# Substitutions in a minibinder against a YqgF/RNase H-like protein

The target is a YqgF/RNase H-like domain-containing protein from Cyanophyceae. Its site combines helices and loops, faced by helices 1 and 3 of a 92-residue minibinder.

Target sequence: MLLGFDPGKQKCGLAVMGLDRKLHFQVVIPSQEAIAKVGSLLDSYPISLMVMGDQTASKQWKAELRSSFPDLRIITVDERYSSEEARLRFWKIYPAQGLMKLVPLGMRSPDRPIDDIVAIILIERYLIRLISS

Starting binder: QETLEEVYRSLARRAERLDRLFEKLIEGLMSGRISPGSPEFRQYERALIRETARTLDEIRRAYRRFGDPRLRQALRLFRRFRRALERFLRRQ

In silico complex, binder last:
């Protein structure tokens, strides 16, 4: 299984997905809880690889993750436009009702954090890269 | 013919069209088929800006005709969408 991680200053997204693209877990948590949650997921699922975005903050997070989980393999993928894609996906999963149908959803912020959906997208980008290679 | 419900259906269709245009632009940017600043990017940029302006005009006209408070709210939300869209396009 693959573990997706979308780190942030205040909130982090985590997702666990099989190679068959079946989603097993997703969560948004405070960034202070991320290392502990990763540990819990590594114990709960047969995770072989973590997928992260290639953003500027990734270097510090990788160092923390490697210190806490020396055997965890971490790879990065291009995360450009992942937030835009996550917003579009959120509204496909949770279709707009009433007045919201009158407004484009692609740039509309959801009423909750979607860092978990970004984590799912990062895993999917890795899987697509494997096929395209 | 131009009932309030017909206006709502028209606005919903316009919103869906804008979402499809934006999704296609994002897909093109992600795949590398569209580069920032390219003729293809500018074509999407012009279409998104034009359709947004046309939709805002339609909401304003409908609000003047019907006075429906939901149209005023739709106008406010759509203006926020335009600002977010313009910020995104400038960053590319």
């Amino acid at each position: 299984m693959l573990l997706g991680f979308d780190p942030g200053k205040q909130k982090c997204g985590l997702a666990v997905m099989g190679l068959d693209r079946k989603l097993h877990f997703q969560v948004v948590i405070p960034s202070q809880e991320a290392i502990a949650k990763v540990g819990s997921l590594l114990d709960s699922y047969p995770i072989s690889l973590m997928v992260m975005g290639d953003q500027t903050a990734s270097k510090q997070w990788k160092a923390e993750l490697r210190s806490s989980f020396p055997d965890l393999r971490i790879i990065t993928v291009d995360e450009r436009y992942s937030s835009e894609e996550a917003r579009l996906r959120f509204w496909k999963i949770y279709p707009a009702q009433g007045l919201m149908k009158l407004v484009p959803l692609g740039m509309r912020s959801p009423d909750r954090p979607i860092d978990d959906i970004v984590a799912i997208i990062l895993i999917e980008r890795y899987l697509i890269r494997l096929i395209s290679s | 013919q131009e009932t309030l419900e017909e206006v709502y259906r028209s606005l919903a269709r316009r919103a869906e069209r804008l979402d499809r245009l934006f999704e296609k632009l994002i897909e093109g940017l992600m795949s590398g088929r569209i580069s920032p600043g390219s003729p293809e990017f500018r074509q999407y940029e012009r279409a998104l800006i034009r359709e947004t302006a046309r939709t805002l005009d339609e909401i304003r006209r409908a609000y003047r005709r019907f006075g429906d408070p939901r149209l005023r709210q739709a106008l406010r939300l759509f203006r926020r969408f335009r600002r977010a869209l313009e910020r995104f396009l400038r960053r590319q």

The site includes a largely nonpolar stretch from target Leu99 to Met107 and a more polar patch around Tyr81, Glu84 and Glu85. All structures and binding effects here are computed, and none has been tested experimentally.

Each mutant is made from and compared with the reference, the best design so far. Substitutions are in the binder, and the residues they contact are the target's.

## 1. Phe78Trp

Binder Phe78, on helix 3, rests against target Val103 and Pro104. Does Phe78Trp strengthen or weaken the complex?

Prediction: It strengthens it greatly and becomes the reference. Trp78 keeps both contacts, packs against target Leu102 and hydrogen-bonds to its backbone; binder Leu11 also reaches Leu102. The indole NH, a donor that phenylalanine lacks, probably contributes.

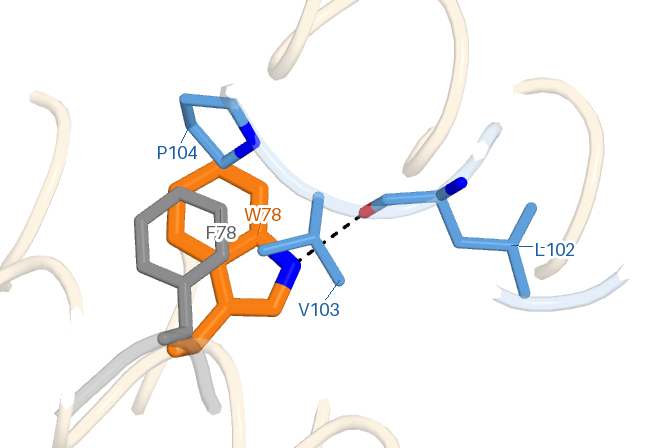
Phe78Trp with target Leu102, Val103 and Pro104; the old side chain is gray, the new orange and the target blue. These views use one predicted model apiece and draw its polar contacts as dashes; only those that persist from model to model count as bonds in the text.

## 2. Ala12Tyr/Phe81Ile

Binder Ala12 grazes target Lys101 and Leu102, while Phe81 covers Pro104 and Met107. Will the target be bound less tightly after Ala12Tyr/Phe81Ile?

Prediction: Yes, less tightly. Tyr12 meets Lys101 and Ile81 adds Arg108, but binder Ala84 loses Met107. Either substitution could be responsible.

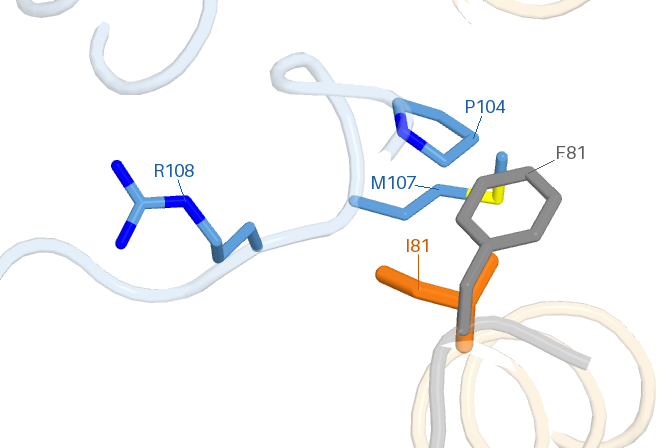
Phe81Ile with target Pro104, Met107 and Arg108.

## 3. Phe81Met

Binder Phe81, on helix 3, lies against target Pro104 and Met107. Does Phe81Met improve binding, or is it a liability?

Prediction: It's a major liability. Met81 has the same partners, so contacts alone don't explain this. A rigid ring may fit this loop better than a flexible chain.

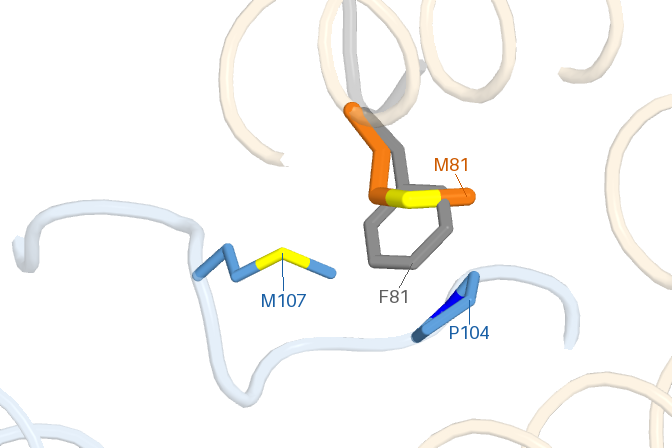
Phe81Met with target Pro104 and Met107.

## 4. Phe22Trp/Leu29Trp

On helix 1, binder Phe22 touches target Leu88, Gly106 and Met107, and Leu29 touches Tyr81. Does Phe22Trp/Leu29Trp strengthen or weaken the complex?

Prediction: It weakens it greatly. Trp22 adds Glu84 and Trp29 adds Asp78, Arg80 and Arg125, but binder Asp19, Ile26 and Met30 each lose packing. The bulky rings may displace their neighbors.

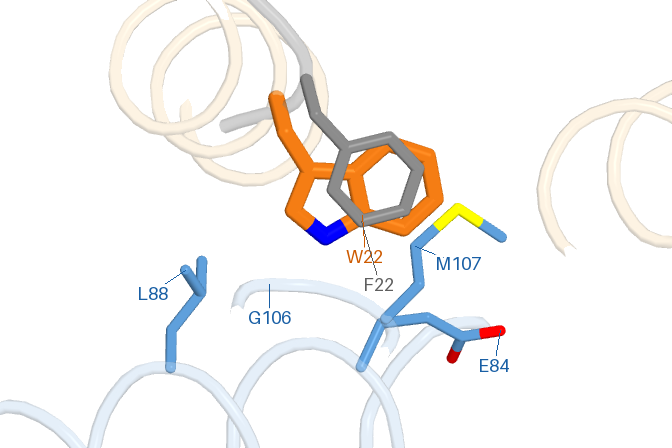
Phe22Trp with target Glu84, Leu88, Gly106 and Met107.

## 5. Tyr8Ile/Leu77Tyr

Binder Tyr8 contacts target Leu102, and Leu77 contacts Leu99, Met100 and Val103. Will the target be bound less tightly after Tyr8Ile/Leu77Tyr?

Prediction: No, about equally tightly, and the reference stays. Both positions keep their partners, and Tyr77 adds Arg108. This nonpolar patch seems to accept other hydrophobic shapes.

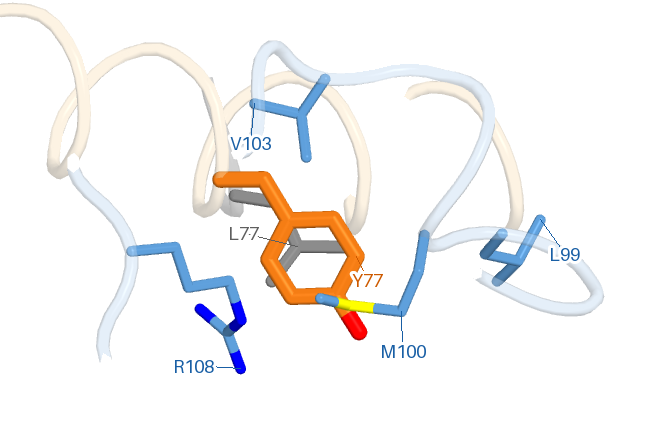
Leu77Tyr with target Leu99, Met100, Val103 and Arg108.

## 6. Phe88Ser

Binder Phe88, on helix 3, packs against target Tyr81, Glu84 and Met107. Does Phe88Ser improve binding, or is it a liability?

Prediction: It's a liability. Ser88 keeps Met107 and hydrogen-bonds to Glu84 and, through its own backbone, to target Tyr81. These bonds apparently cannot replace the ring's packing.

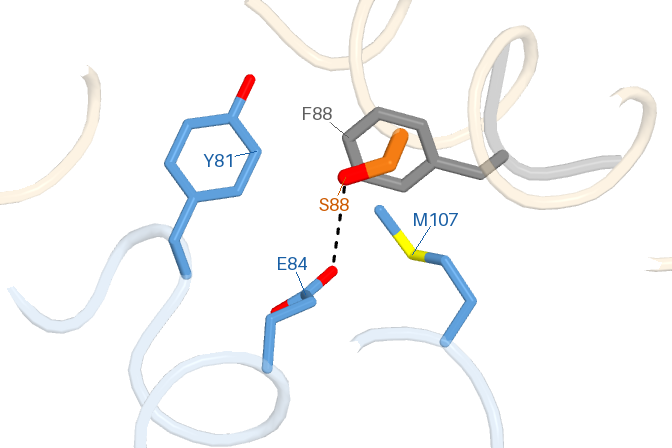
Phe88Ser with target Tyr81, Glu84 and Met107.

## 7. Phe88Leu

Binder Phe88 again starts against target Tyr81, Glu84 and Met107. Does Phe88Leu strengthen or weaken the complex?

Prediction: It weakens it. Leu88 keeps these partners, while contacts along helix 1 rearrange. Together with the serine result, this suggests that the broad ring matters beyond simple hydrophobicity.

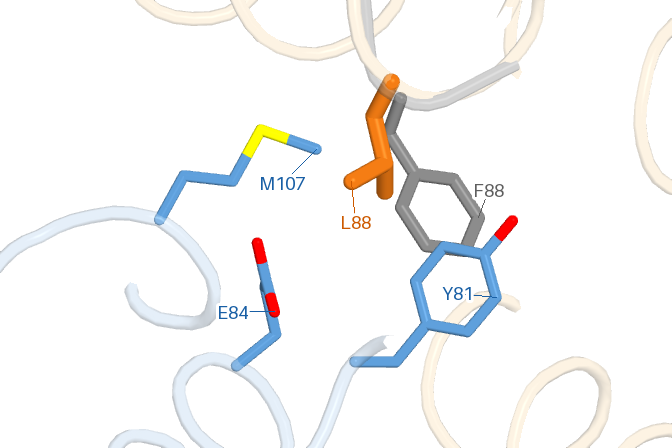
Phe88Leu with target Tyr81, Glu84 and Met107, the old binder overlaid on the new pose.

## 8. Ile26Leu/Phe81Tyr

Binder Ile26, on helix 1, meets target Tyr81 and Glu84; binder Phe81 meets Pro104 and Met107. Will the target be bound less tightly after Ile26Leu/Phe81Tyr?

Prediction: No, more tightly, and both substitutions join the reference. Their partners are unchanged, leaving the gain unexplained. A better fit is plausible, but neither substitution can be credited alone.

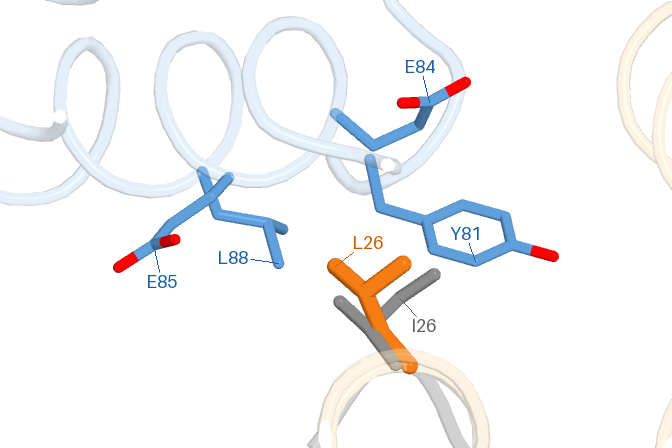
Ile26Leu with target Tyr81, Glu84, Glu85 and Leu88.

## 9. Trp78Phe

Binder Trp78 lies along target Leu102, Val103 and Pro104, hydrogen-bonded to the Leu102 backbone. Does Trp78Phe improve binding, or is it a liability?

Prediction: It's a liability. Phe78 loses both the bond and the packing with Leu102, supporting these as the source of tryptophan's advantage.

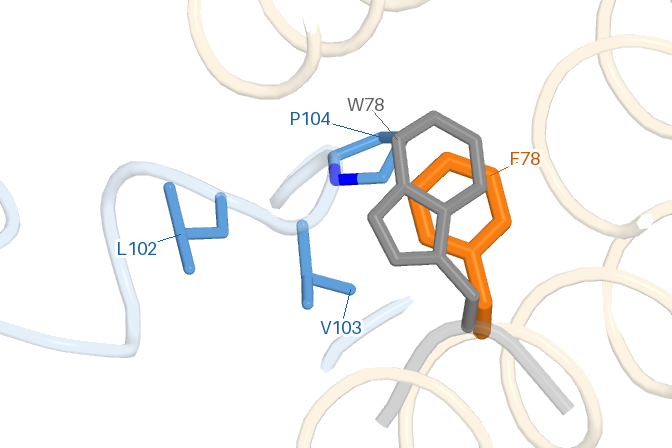
Trp78Phe with target Leu102, Val103 and Pro104.

## 10. Phe22Tyr/Leu26Tyr

Binder Phe22 contacts target Leu88, Gly106 and Met107; Leu26 contacts target Tyr81 and Glu84. Does Phe22Tyr/Leu26Tyr strengthen or weaken the complex?

Prediction: It weakens it, although Tyr22 adds Glu84 and Tyr26 adds Glu85 and Leu88. Two rings a helical turn apart may crowd this surface.

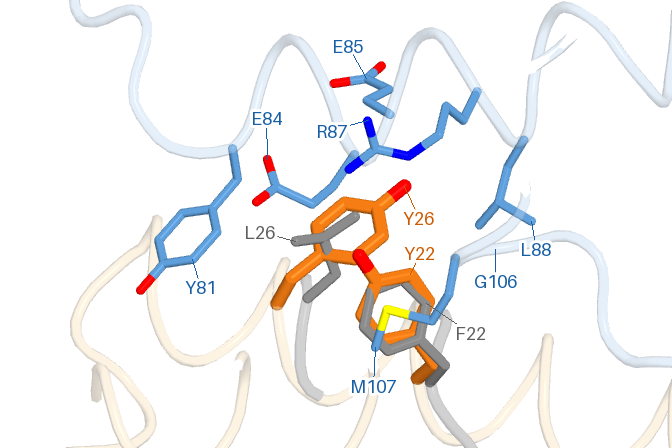
Phe22Tyr/Leu26Tyr with target Tyr81, Glu84, Glu85, Arg87, Leu88, Gly106 and Met107.

## 11. Glu23Phe

Binder Glu23, on helix 1, touches target Leu88 and forms a salt bridge with Lys92. Will the target be bound less tightly after Glu23Phe?

Prediction: Yes, less tightly. Phe23 keeps Leu88 but loses the bridge. A bulky nonpolar ring may sit poorly beside the charged lysine.

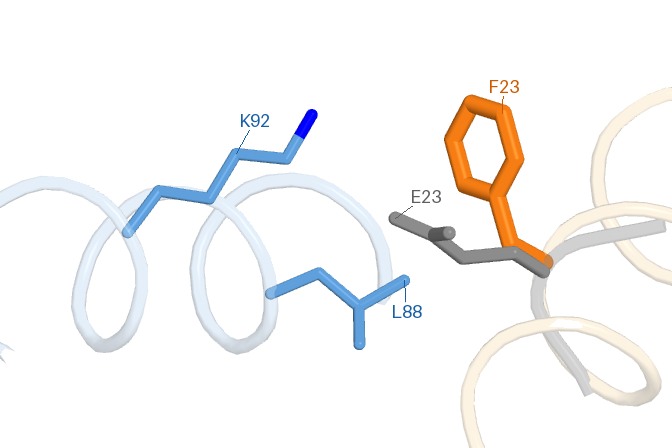
Glu23Phe with target Leu88 and Lys92.

## 12. Asp19Met/Met30Tyr

Binder Asp19 touches target Pro104 and hydrogen-bonds to the Leu105 and Gly106 backbone; Met30 touches target Tyr81 and Glu85. Does Asp19Met/Met30Tyr improve binding, or is it a liability?

Prediction: Neither; it's about neutral, and the reference stays. Met19 packs against Pro104 and Leu105 without those bonds. Tyr30 shifts to Asp78 and Arg125, with hydrogen bonds to Asp78 and Arg80. Gains and losses may cancel.

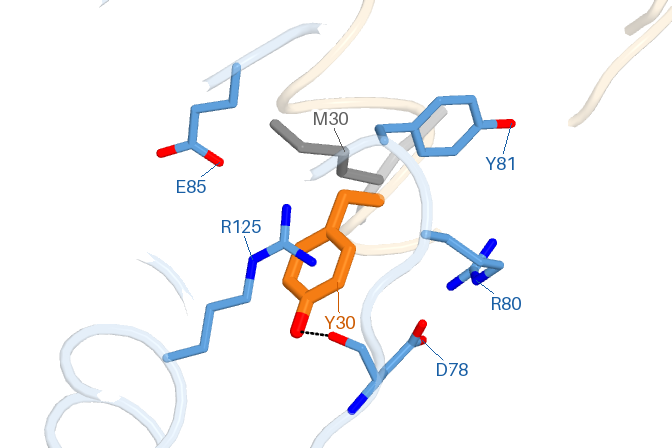
Met30Tyr with target Asp78, Arg80, Tyr81, Glu85 and Arg125.

## 13. Phe22Ile

Binder Phe22 spans target Leu88, Gly106 and Met107. Does Phe22Ile strengthen or weaken the complex?

Prediction: It weakens it. Ile22 retains only Met107 and is probably too short to link the target's helix and loop.

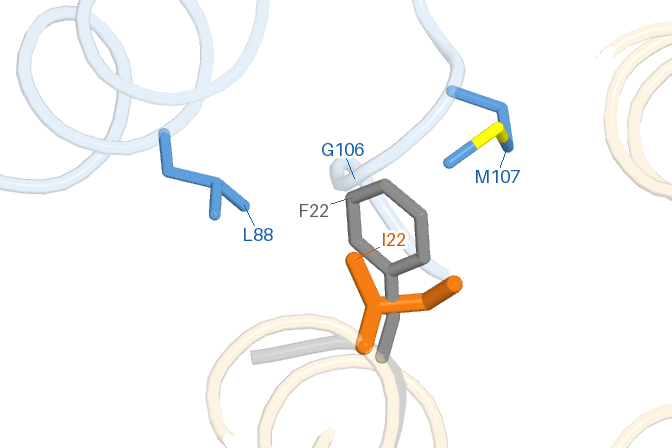
Phe22Ile with target Leu88, Gly106 and Met107.

## 14. Leu26Arg

Binder Leu26 sits against target Tyr81 and Glu84. Will the target be bound less tightly after Leu26Arg?

Prediction: Yes, far less tightly. The modeled pose is too uncertain to assign contacts. Despite nearby glutamates, a long charged chain may not fit here.

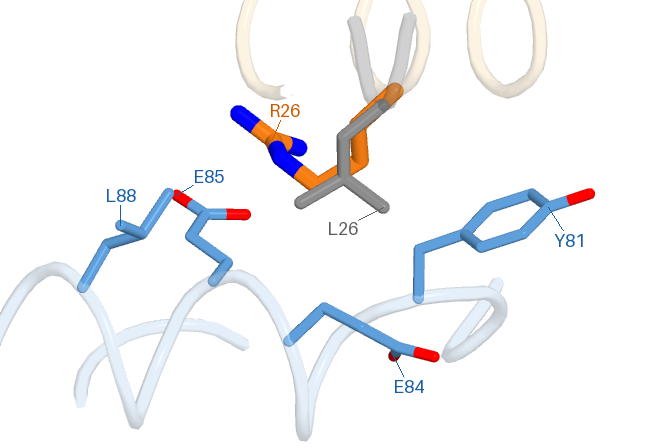
Leu26Arg with target Tyr81, Glu84, Glu85 and Leu88.

## 15. Phe22Tyr

Binder Phe22 rests on target Leu88, Gly106 and Met107. Does Phe22Tyr alone improve binding, or is it a liability?

Prediction: It improves binding and joins the reference. Tyr22 keeps the same partners, so the hydroxyl's benefit is unexplained. The setback in mutant 10 therefore likely comes from Leu26Tyr or from the pairing.

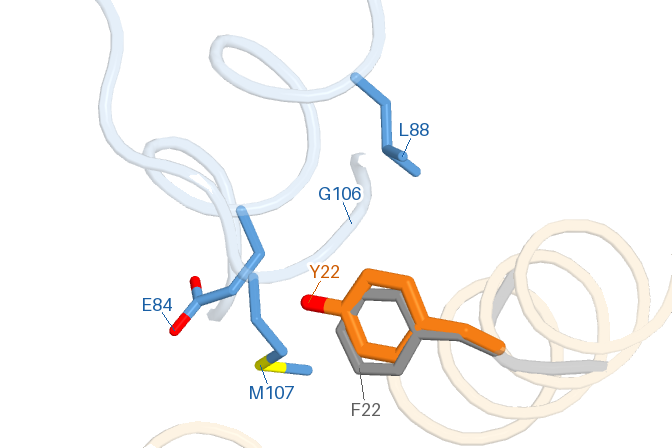
Phe22Tyr with target Glu84, Leu88, Gly106 and Met107.

## 16. Tyr8Ser/Phe88Met

Binder Tyr8 covers target Leu102; Phe88 covers target Tyr81, Glu84 and Met107. Does Tyr8Ser/Phe88Met strengthen or weaken the complex?

Prediction: It weakens it. Ser8 hardly reaches Leu102, and Met88 keeps only Met107. Lost packing at either position could account for this.

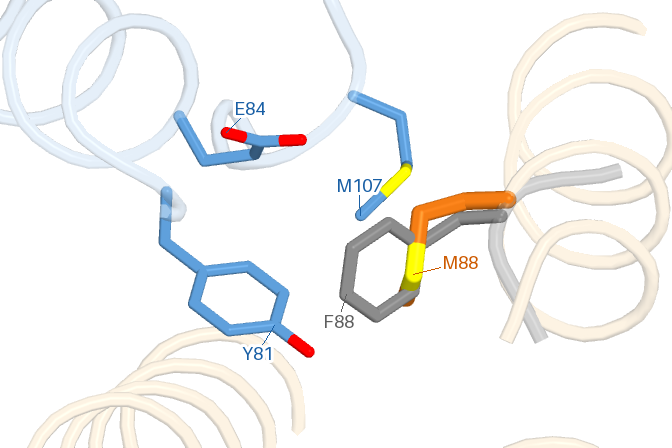
Phe88Met with target Tyr81, Glu84 and Met107.

## 17. Leu18Tyr/Met30Ala

On helix 1, binder Leu18 touches target Pro104, and Met30 touches target Tyr81 and Glu85. Will the target be bound less tightly after Leu18Tyr/Met30Ala?

Prediction: Yes, far less tightly. Tyr18 keeps Pro104, while Ala30 loses Glu85. Binder Trp78 also loses packing with Leu102, and Ala84 and Phe88 with Met107, suggesting that the pair unsettles helix 3.

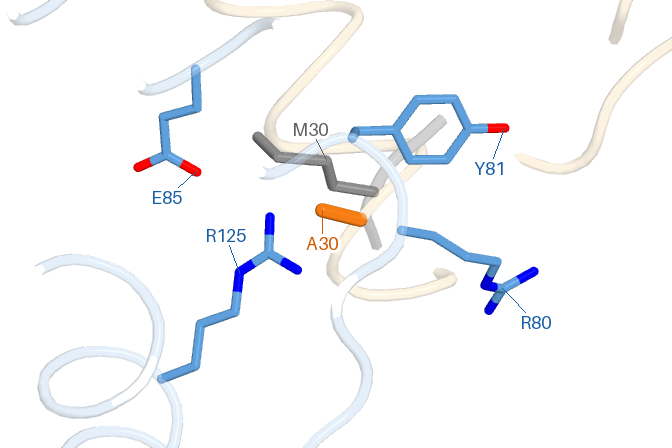
Met30Ala with target Arg80, Tyr81, Glu85 and Arg125.

## 18. Ala15Glu/Glu23Asp

Binder Ala15 faces target Val103 and Pro104; Glu23 touches Leu88 and pairs with Lys92. Does Ala15Glu/Glu23Asp improve binding, or is it a liability?

Prediction: It's a major liability. Glu15 adds Leu102, Asp23 loses the bridge and most contact with Leu88, and binder Asp19 loses its bond to Gly106. Pressing a charge against nonpolar residues is a plausible cost.

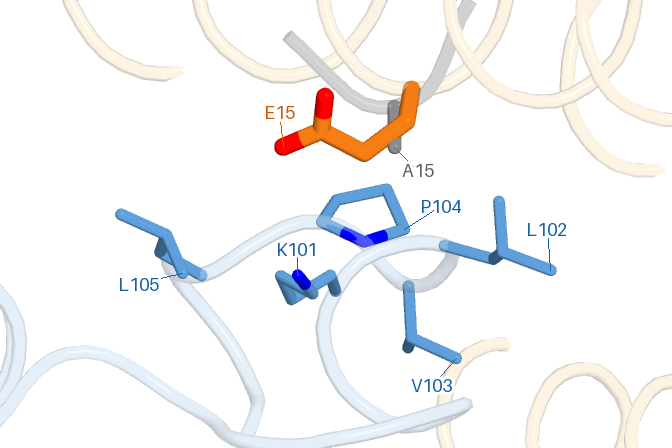
Ala15Glu with target Lys101, Leu102, Val103, Pro104 and Leu105.

## 19. Glu23Ser

Binder Glu23 leans on target Leu88 and bridges to Lys92. Does Glu23Ser strengthen or weaken the complex?

Prediction: It does neither appreciably, and the reference stays. Ser23 has no bridge and only brushes Leu88. The bridge thus seems dispensable, which points toward the ring in mutant 11 and, less directly, Ala15Glu in mutant 18.

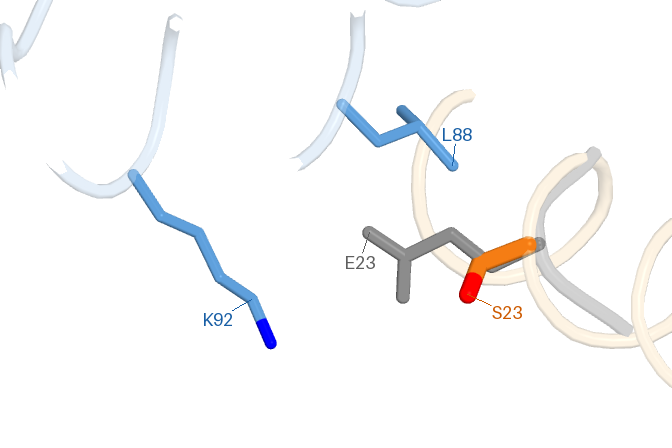
Glu23Ser with target Leu88 and Lys92.

## What this target wants from a binder

The best design carries Phe22Tyr/Ile26Leu/Phe78Trp/Phe81Tyr. It is predicted to bind far better than the start, with a confidently modeled interface.

Final binder: QETLEEVYRSLARRAERLDRLYEKLLEGLMSGRISPGSPEFRQYERALIRETARTLDEIRRAYRRFGDPRLRQALRLWRRYRRALERFLRRQ

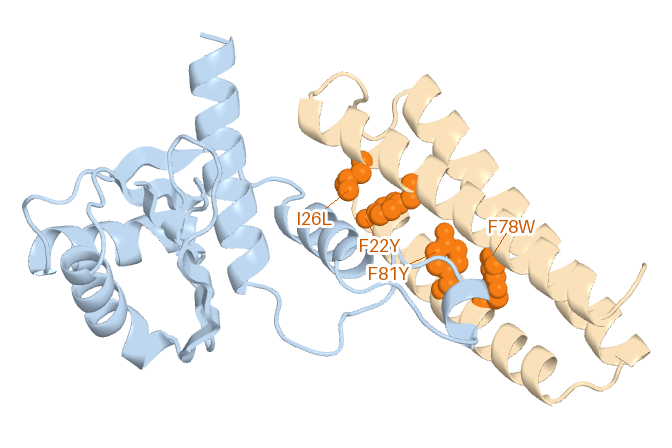
The final complex, with the target pale blue, the binder pale orange and side chains that differ from the start as orange spheres.

On binder helix 3, the predictions favor aromatic side chains: tryptophan at 78 to reach the target Leu102 backbone, a ring at 81 over Pro104 and Met107, and phenylalanine at 88 against target Tyr81, Glu84 and Met107. On helix 1, they favor tyrosine at 22, spanning Leu88 and the loop, and a moderate-sized aliphatic residue at 26. Binder Leu26 and Tyr81 are supported only as a pair.

Paired substitutions also suggest keeping binder Ala15, Leu18 and Met30, while positions 8 and 77 tolerate other hydrophobic residues and position 23 accepts serine. The predictions disfavor removing the rings at 22, 81 or 88, placing arginine at 26 or phenylalanine at 23, and loading helix 1 with more bulky rings, even when these add contacts.